A surface rich in carboxylates and amides is awkward to bind, because each polar group pulled out of water needs a new partner and there is little hydrocarbon to bury in return. The site on this bacterial CRM domain-containing protein posed that problem for a nanobody (VHH). All structures and changes in binding described here were computed, and none was measured.

Target sequence: MKNKLSNIKKKALRKKAYSLKPIVMIGQKGLTETVIAEIDSALNIHELIKIRIRGSDKDERIKQCSQIEQQLNADIVHQIGFITVLYRPAPS

Starting nanobody: EVQLVESGGGLVQPGGSLRLSCAASGFTFSRYIMSWVRQAPGKGLEWIGRITGSGYIIYNPSLKSLVTISRDNSKNTLYLQMNSLRAEDTATYYCAREKLFNPSFDYWGQGTTVTVSS

A model of the two together, with the target as the first chain:
Amino acid sequence: MKNKLSNIKKKALRKKAYSLKPIVMIGQKGLTETVIAEIDSALNIHELIKIRIRGSDKDERIKQCSQIEQQLNADIVHQIGFITVLYRPAPS
Amino acid sequence: EVQLVESGGGLVQPGGSLRLSCAASGFTFSRYIMSWVRQAPGKGLEWIGRITGSGYIIYNPSLKSLVTISRDNSKNTLYLQMNSLRAEDTATYYCAREKLFNPSFDYWGQGTTVTVSS
């Protein structure tokens, strides 16, 4: 069970993420062990990242984001179209 | 074939320390999230914590002060350091590999037994 981000913190993170470029792409194969490993590594390095989820199905993108959130203990800060902003700070 | 083999268990006095190891083979270890789980005699399974391929760790809050999880991806090995051991830490300790899209485990080791007794 993970702690929820406050609305104030989410707003601040969304502003910080605005100028970020996507650094991980989820392609036609969806979430694979390789993609999960890439997102995990990126979150460890940067804590706040932007990813691009390729897909023609909104429901599938929502499902993939939920799986990332659950599997990697990350928070979804913002999601618009094919772009998702993820946050996972270093453990204290 | 996926294999997980725990080692390092044994008899230890209260207040003592042990480091358990889990040797992994048959899969790309660095890509998988791994957990430690224990089972005291006559009790259910108790999750200890998990570590991602990149080294991000989440502990069971009740055990956080007692244990340290680490991994060495170059040696395909998962570790559990336990300090200040008490009688209630007597258990069989298992390493387990997480499924990719399900909060469950697809492969388990045989376990290594830790007995804390004077």
């Amino acid at each position: 069970m993970k702690n929820k981000l406050s609305n104030i913190k989410k707003k601040a993170l969304r502003k910080k993420a605005y100028s970020l470029k996507p650094i991980v792409m989820i392609g036609q194969k969806g979430l694979t062990e390789t993609v999960i490993a890439e997102i995990d590594s990126a979150l460890n390095i940067h804590e706040l990242i932007k990813i691009r989820i390729r897909g023609s199905d909104k429901d599938e993108r929502i499902k993939q984001c939920s799986q990332i959130e659950q599997q990697l203990n990350a928070d979804i800060v913002h999601q618009i179209g094919f772009i998702t902003v993820l946050y996972r700070p270093a453990p204290s | 074939e996926v294999q997980l083999v725990e080692s390092g268990g044994g008899l230890v006095q209260p207040g003592g320390s042990l480091r358990l190891s889990c040797a992994a083979s048959g899969f790309t270890f660095s890509r998988y999230i791994m957990s430690w789980v224990r089972q005291a005699p006559g009790k259910g399974l108790e999750w200890i914590g998990r570590i991602t391929g990149s080294g991000y760790i989440i502990y069971n809050p009740s055990l956080k002060s007692l244990v340290t999880i680490s991994r060495d991806n170059s040696k395909n090995t998962l570790y559990l350091q336990m300090n200040s051991l008490r009688a209630e830490d007597t258990a069989t300790y298992y390493c387990a590999r997480e499924k990719l899209f399900n909060p469950s485990f697809d492969y388990w080791g045989q376990g290594t037994t830790v007995t804390v007794s004077s």

Numbering runs sequentially along each chain, without an antibody scheme. In the starting model, the binder's CDR1 met target E33, CDR2 gathered around target D40 and N44, and all three CDRs reached target Q71. Each step edited the current lead, the best design up to that point.

## Step 1: F101->L/N102->S

In CDR3, binder F101 rested on target L31 and hydrogen-bonded through its backbone to target Q71, which binder N102 only grazed. The double edit was predicted to bind more tightly and became the current lead.

L101 kept the backbone bond and contacted target L31, I36 and Q67, while binder R31 gained contact with target A37. Leucine probably fitted this partly nonpolar patch better than a rigid ring, although neither edit was tested alone.

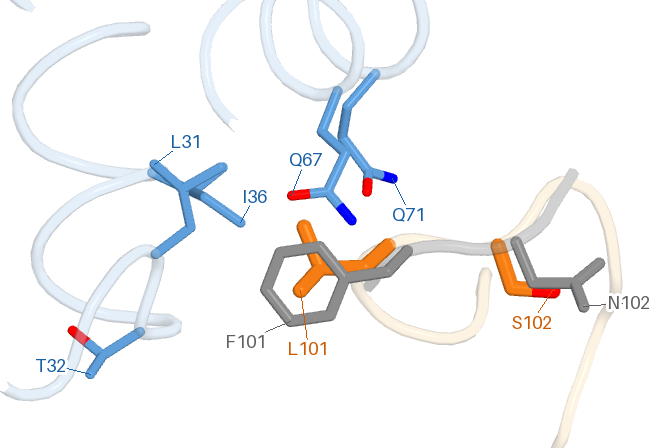
F101->L/N102->S near target L31, I36, Q67 and Q71, with old side chains gray, new ones orange and target residues blue. Throughout, dashed lines are the polar contacts of just the one model drawn; only those that persist from model to model count as bonds in the text.

## Step 2: Y56->P

The ring of binder Y56, in CDR2, lay against target R88 and P91. Proline underperformed badly in silico, and the complex could not be modelled reliably. The edit likely removed a useful flat surface while also constraining the loop's backbone.

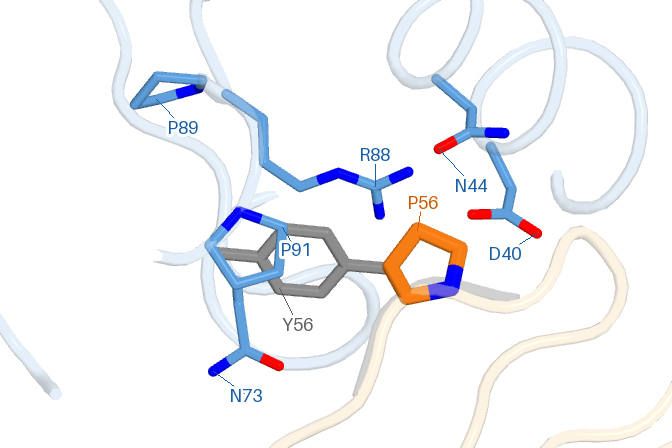
Y56->P, overlaid on the earlier pose, near target N73, R88 and P91.

## Step 3: I33->S

Binder I33, in CDR1, leaned on target Q71. Serine was predicted to diminish binding.

S33 scarcely reached Q71, binder E98 lost its hydrogen bond to that glutamine, and binder R31 left target A37. Isoleucine's bulk may have held Q71 in place, since even a polar side chain has methylene groups to pack against.

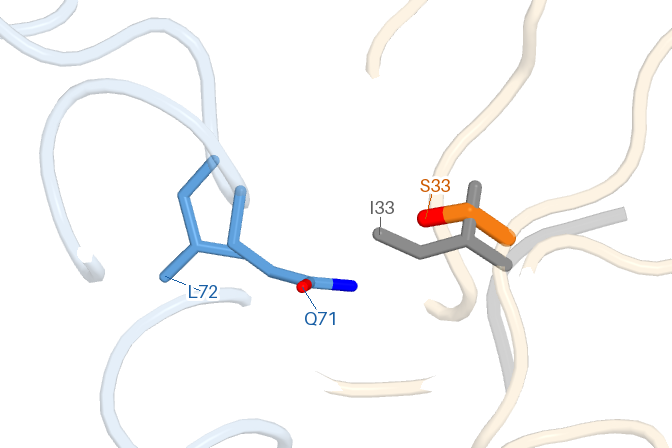
I33->S beside target Q71 and L72.

## Step 4: T52->A

In CDR2, binder T52 both touched and hydrogen-bonded to target D40. The alanine variant was predicted to bind far more weakly and had no dependable placement. Alanine presumably offered neither a hydroxyl for the carboxylate nor enough bulk to compensate.

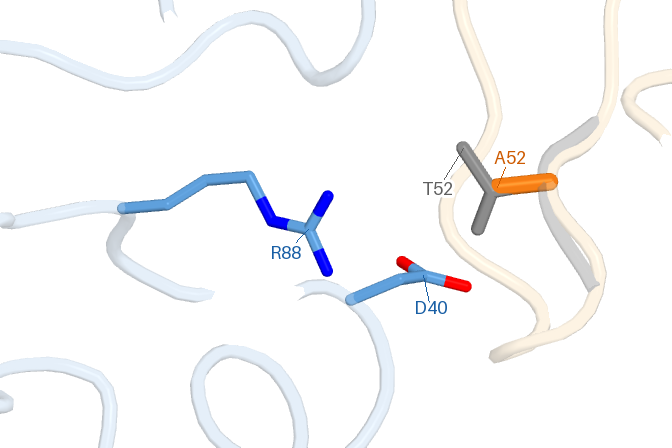
T52->A, overlaid on the earlier pose, with target D40 and R88.

## Step 5: S54->T

Binder S54 nestled against target D40 and N44, bonding to both through its backbone and to D40 through its hydroxyl. Threonine was predicted to diminish binding sharply, leaving the pose uncertain. Because the hydroxyl was retained, the likely trouble was the added methyl group, which could have crowded this close-fitting part of CDR2.

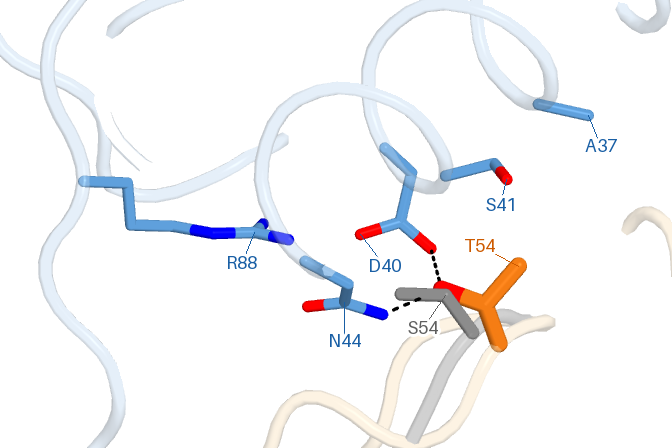
S54->T among target A37, D40, S41 and N44.

## Step 6: T52->R

This edit replaced the hydroxyl that binder T52 offered target D40 with a long, positive side chain. It underperformed by a wide margin in silico, and no convincing complex emerged. Opposite charges need suitable geometry to pair, and arginine may have been too long to engage so near a carboxylate.

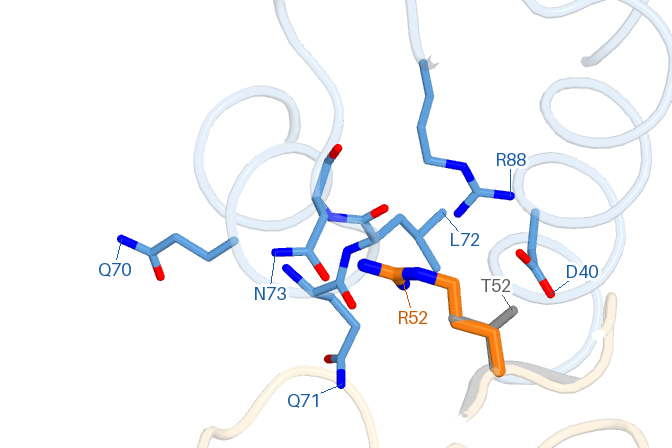
T52->R, overlaid on the earlier pose, near target D40, Q71, L72 and R88.

## Step 7: S54->N/Y56->D

Binder S54 held target D40 and N44, while binder Y56 covered target R88 and P91. Together the edits were predicted to diminish binding greatly, and no trustworthy contacts could be read. Asparagine may have been too large, or aspartate a poor substitute for the ring despite the nearby arginine.

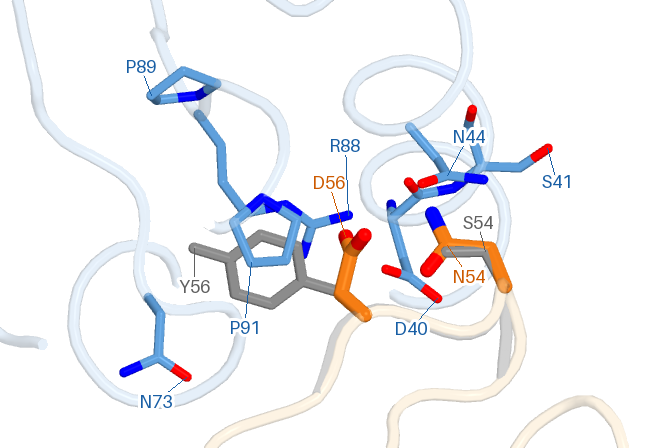
S54->N/Y56->D, overlaid on the earlier pose, with target D40, N44, R88 and P91.

## Step 8: L101->T

Binder L101 lay across target L31, I36 and Q67, its backbone bonded to Q71. With threonine, the design was predicted to bind more weakly.

T101 merely brushed Q71, and binder E98 also lost its bond there. A shorter, more polar side chain apparently could not span the patch.

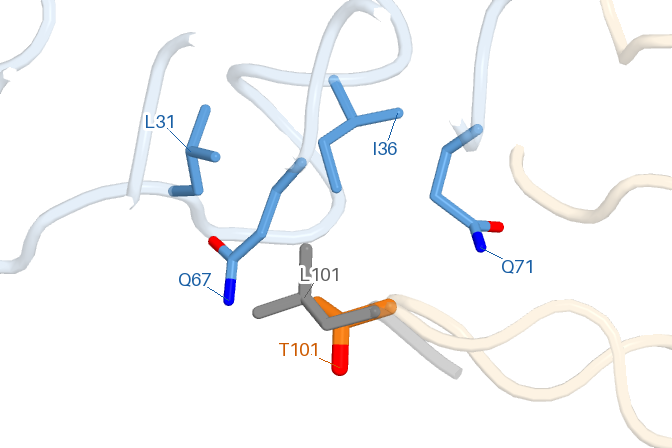
L101->T facing target L31, I36, Q67 and Q71.

## Step 9: T28->V/L101->V

Binder T28, in CDR1, skimmed target E33, whereas binder L101 filled the patch around target I36. The two valines underperformed in silico.

V28 made no lasting contact, V101 only grazed target L31, Q67 and Q71, and the bond from binder E98 disappeared again. Alongside the threonine result, this suggested that position 101 needed reach as well as hydrophobicity, though V28 may have contributed.

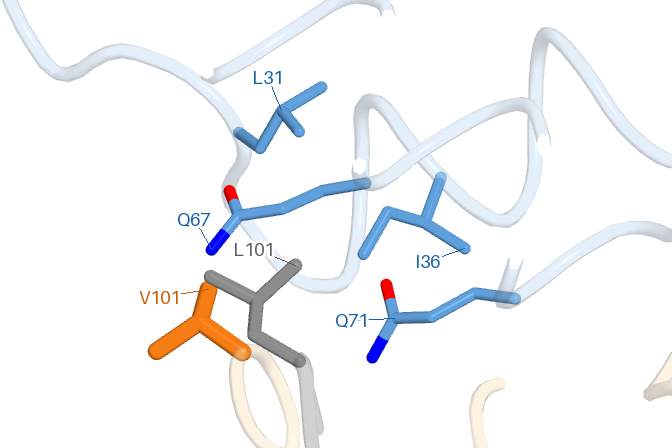
L101->V facing target L31, I36, Q67 and Q71.

## Step 10: I58->D/L100->T

Binder I58, in CDR2, contacted target N73, and binder L100, in CDR3, contacted target E33 and I36. The variant was predicted to bind much more weakly and could not be placed with confidence. Trading hydrocarbon for smaller polar groups probably cost packing, but each edit's share remained unknown.

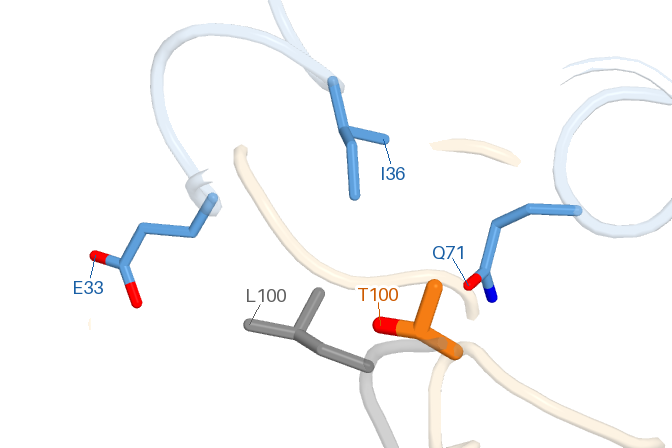
L100->T, overlaid on the earlier pose, near target E33, I36 and Q71.

## Step 11: R31->N/L101->Y

In CDR1, binder R31 formed a salt bridge with target E33 and touched A37, while binder L101 sat on target L31, I36 and Q67. This pair underperformed severely in silico, with no reliable bound arrangement. Asparagine gave up the charge pairing and tyrosine may have overfilled the patch, so either could have been responsible.

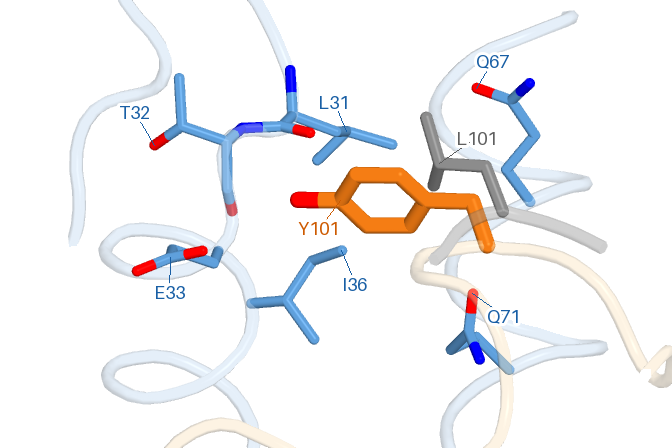
L101->Y, overlaid on the earlier pose, near target L31, I36, Q67 and Q71.

## Step 12: T52->F/S102->I

Binder T52 hydrogen-bonded to target D40, and binder S102 lightly touched target Q71. Predicted binding was essentially unchanged, and the current lead was retained.

F52 lost the hydrogen bond but lay against target D40 and L72, while I102 found no steady partner. New nonpolar contact may have repaid the lost bond in a way that alanine and arginine could not, although an effect of I102 was not excluded.

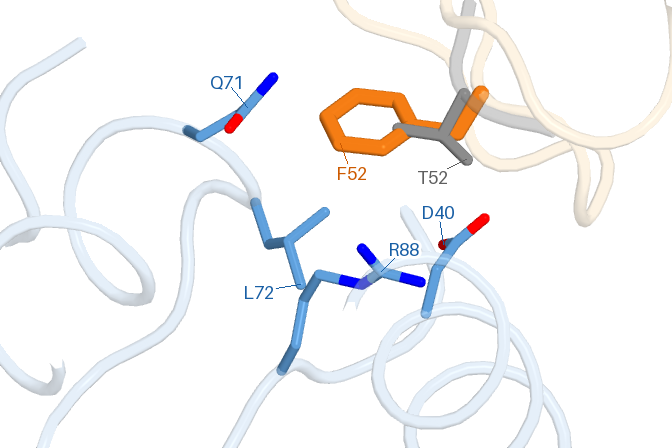
T52->F beside target D40, Q71, L72 and R88.

## Step 13: S54->D

The hydroxyl of binder S54 bonded to both the side chain and the backbone of target D40. Aspartate was predicted to diminish binding drastically, and the pose was unresolved. Repulsion between carboxylates was plausible, but neutral replacements had also fared poorly, pointing to limited room as a shared cause.

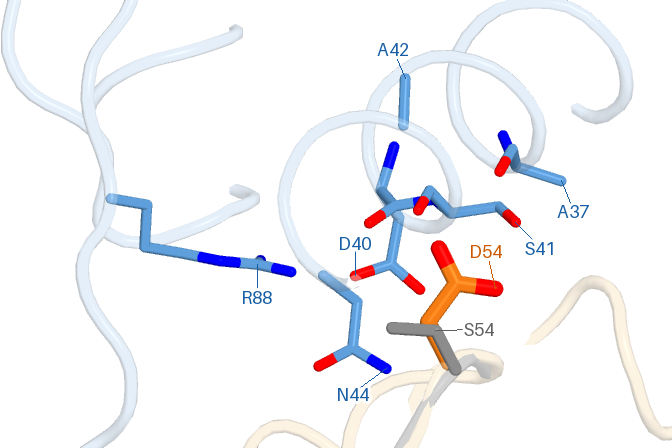
S54->D, overlaid on the earlier pose, among target D40, S41 and N44.

## Step 14: Y56->Q/I58->N

Binder Y56 rested on target R88 and P91, and binder I58 on target N73. With amides at both positions, the nanobody was predicted to bind far more weakly and lacked a credible pose. These target loops seemed to suit broad packing surfaces better than additional hydrogen-bonding groups.

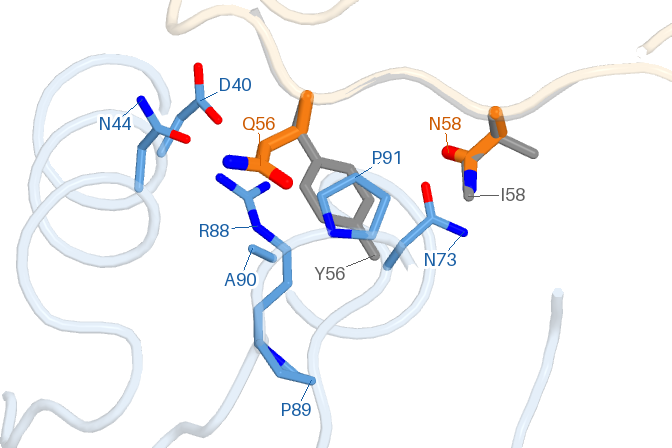
Y56->Q/I58->N, overlaid on the earlier pose, near target N73, R88 and P91.

## Step 15: R31->H

Binder R31 paired its charge with target E33 and lay along E33 and A37. Histidine was predicted to boost binding greatly, and this variant became the current lead.

H31 still touched both residues, with a hydrogen bond to E33 replacing the salt bridge. A compact ring may have cost less to immobilize and desolvate than arginine, but the contacts alone did not explain so large a gain. Binder E98 lost its bond to target Q71 here too, suggesting that it was dispensable.

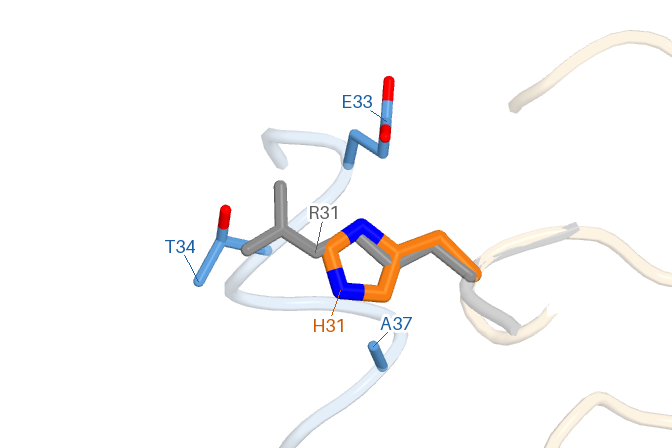
R31->H beside target E33, T34 and A37.

## Step 16: H31->N/I33->L

Binder H31 bonded to target E33 and touched A37, while binder I33 supported target Q71. The double edit heavily underperformed the current lead in silico.

Both new residues kept their packing partners, but N31 made no hydrogen bond to E33. In CDR2, binder R50 lost its bonds to target N73 and the Q71 backbone, and binder S54 lost its bond to the target D40 backbone. One or both edits may therefore have shifted how the whole nanobody sat.

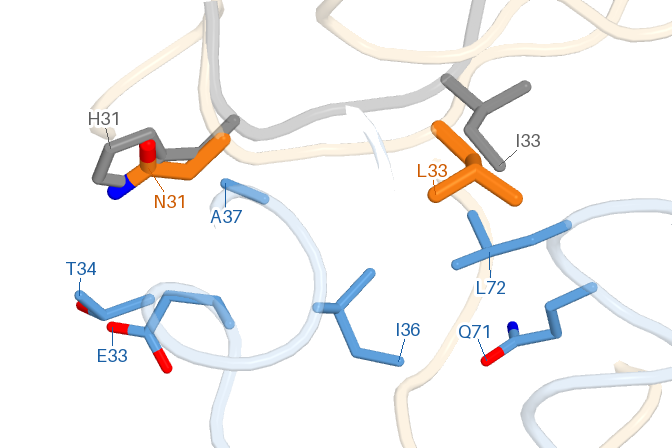
H31->N/I33->L near target E33, A37, Q71 and L72.

## The resulting design and what the site favored

The best design came from step 15 and carried F101->L/N102->S together with R31->H. It was predicted to bind far more tightly than the starting nanobody, and its interface was modelled with confidence.

Final sequence: EVQLVESGGGLVQPGGSLRLSCAASGFTFSHYIMSWVRQAPGKGLEWIGRITGSGYIIYNPSLKSLVTISRDNSKNTLYLQMNSLRAEDTATYYCAREKLLSPSFDYWGQGTTVTVSS

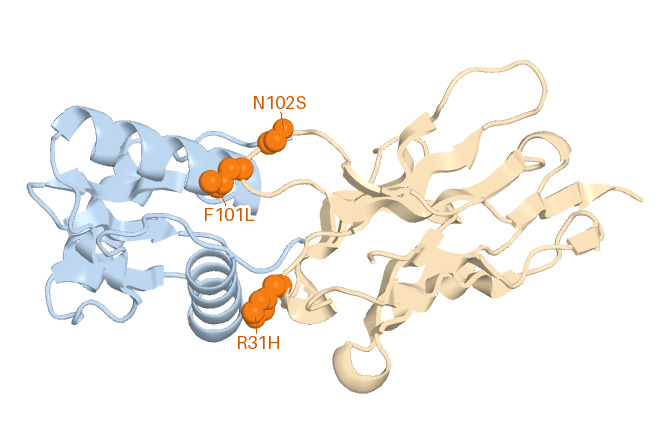
The final complex, with the target pale blue, the binder pale orange and side chains that differ from the start as orange spheres.

The predictions favored compact hydrogen-bonding residues against the target's acids: histidine at binder position 31 for target E33, and serine at 54 for target D40 and N44. Threonine suited binder position 52, although phenylalanine was tolerated alongside S102->I. Binder Y32, R50 and G53 supplied further hydrogen bonds but were never varied.

Around these polar contacts, the models favored well-fitted packing: leucine at binder position 101 for target L31, I36 and Q67, isoleucine at 33 for target Q71, and tyrosine at 56 for target R88 and P91. Support for keeping binder I58 and L100 hydrophobic came only from paired edits. The predictions argued against enlarging binder S54, placing alanine or arginine at 52, and exchanging the packing residues for shorter or more polar ones.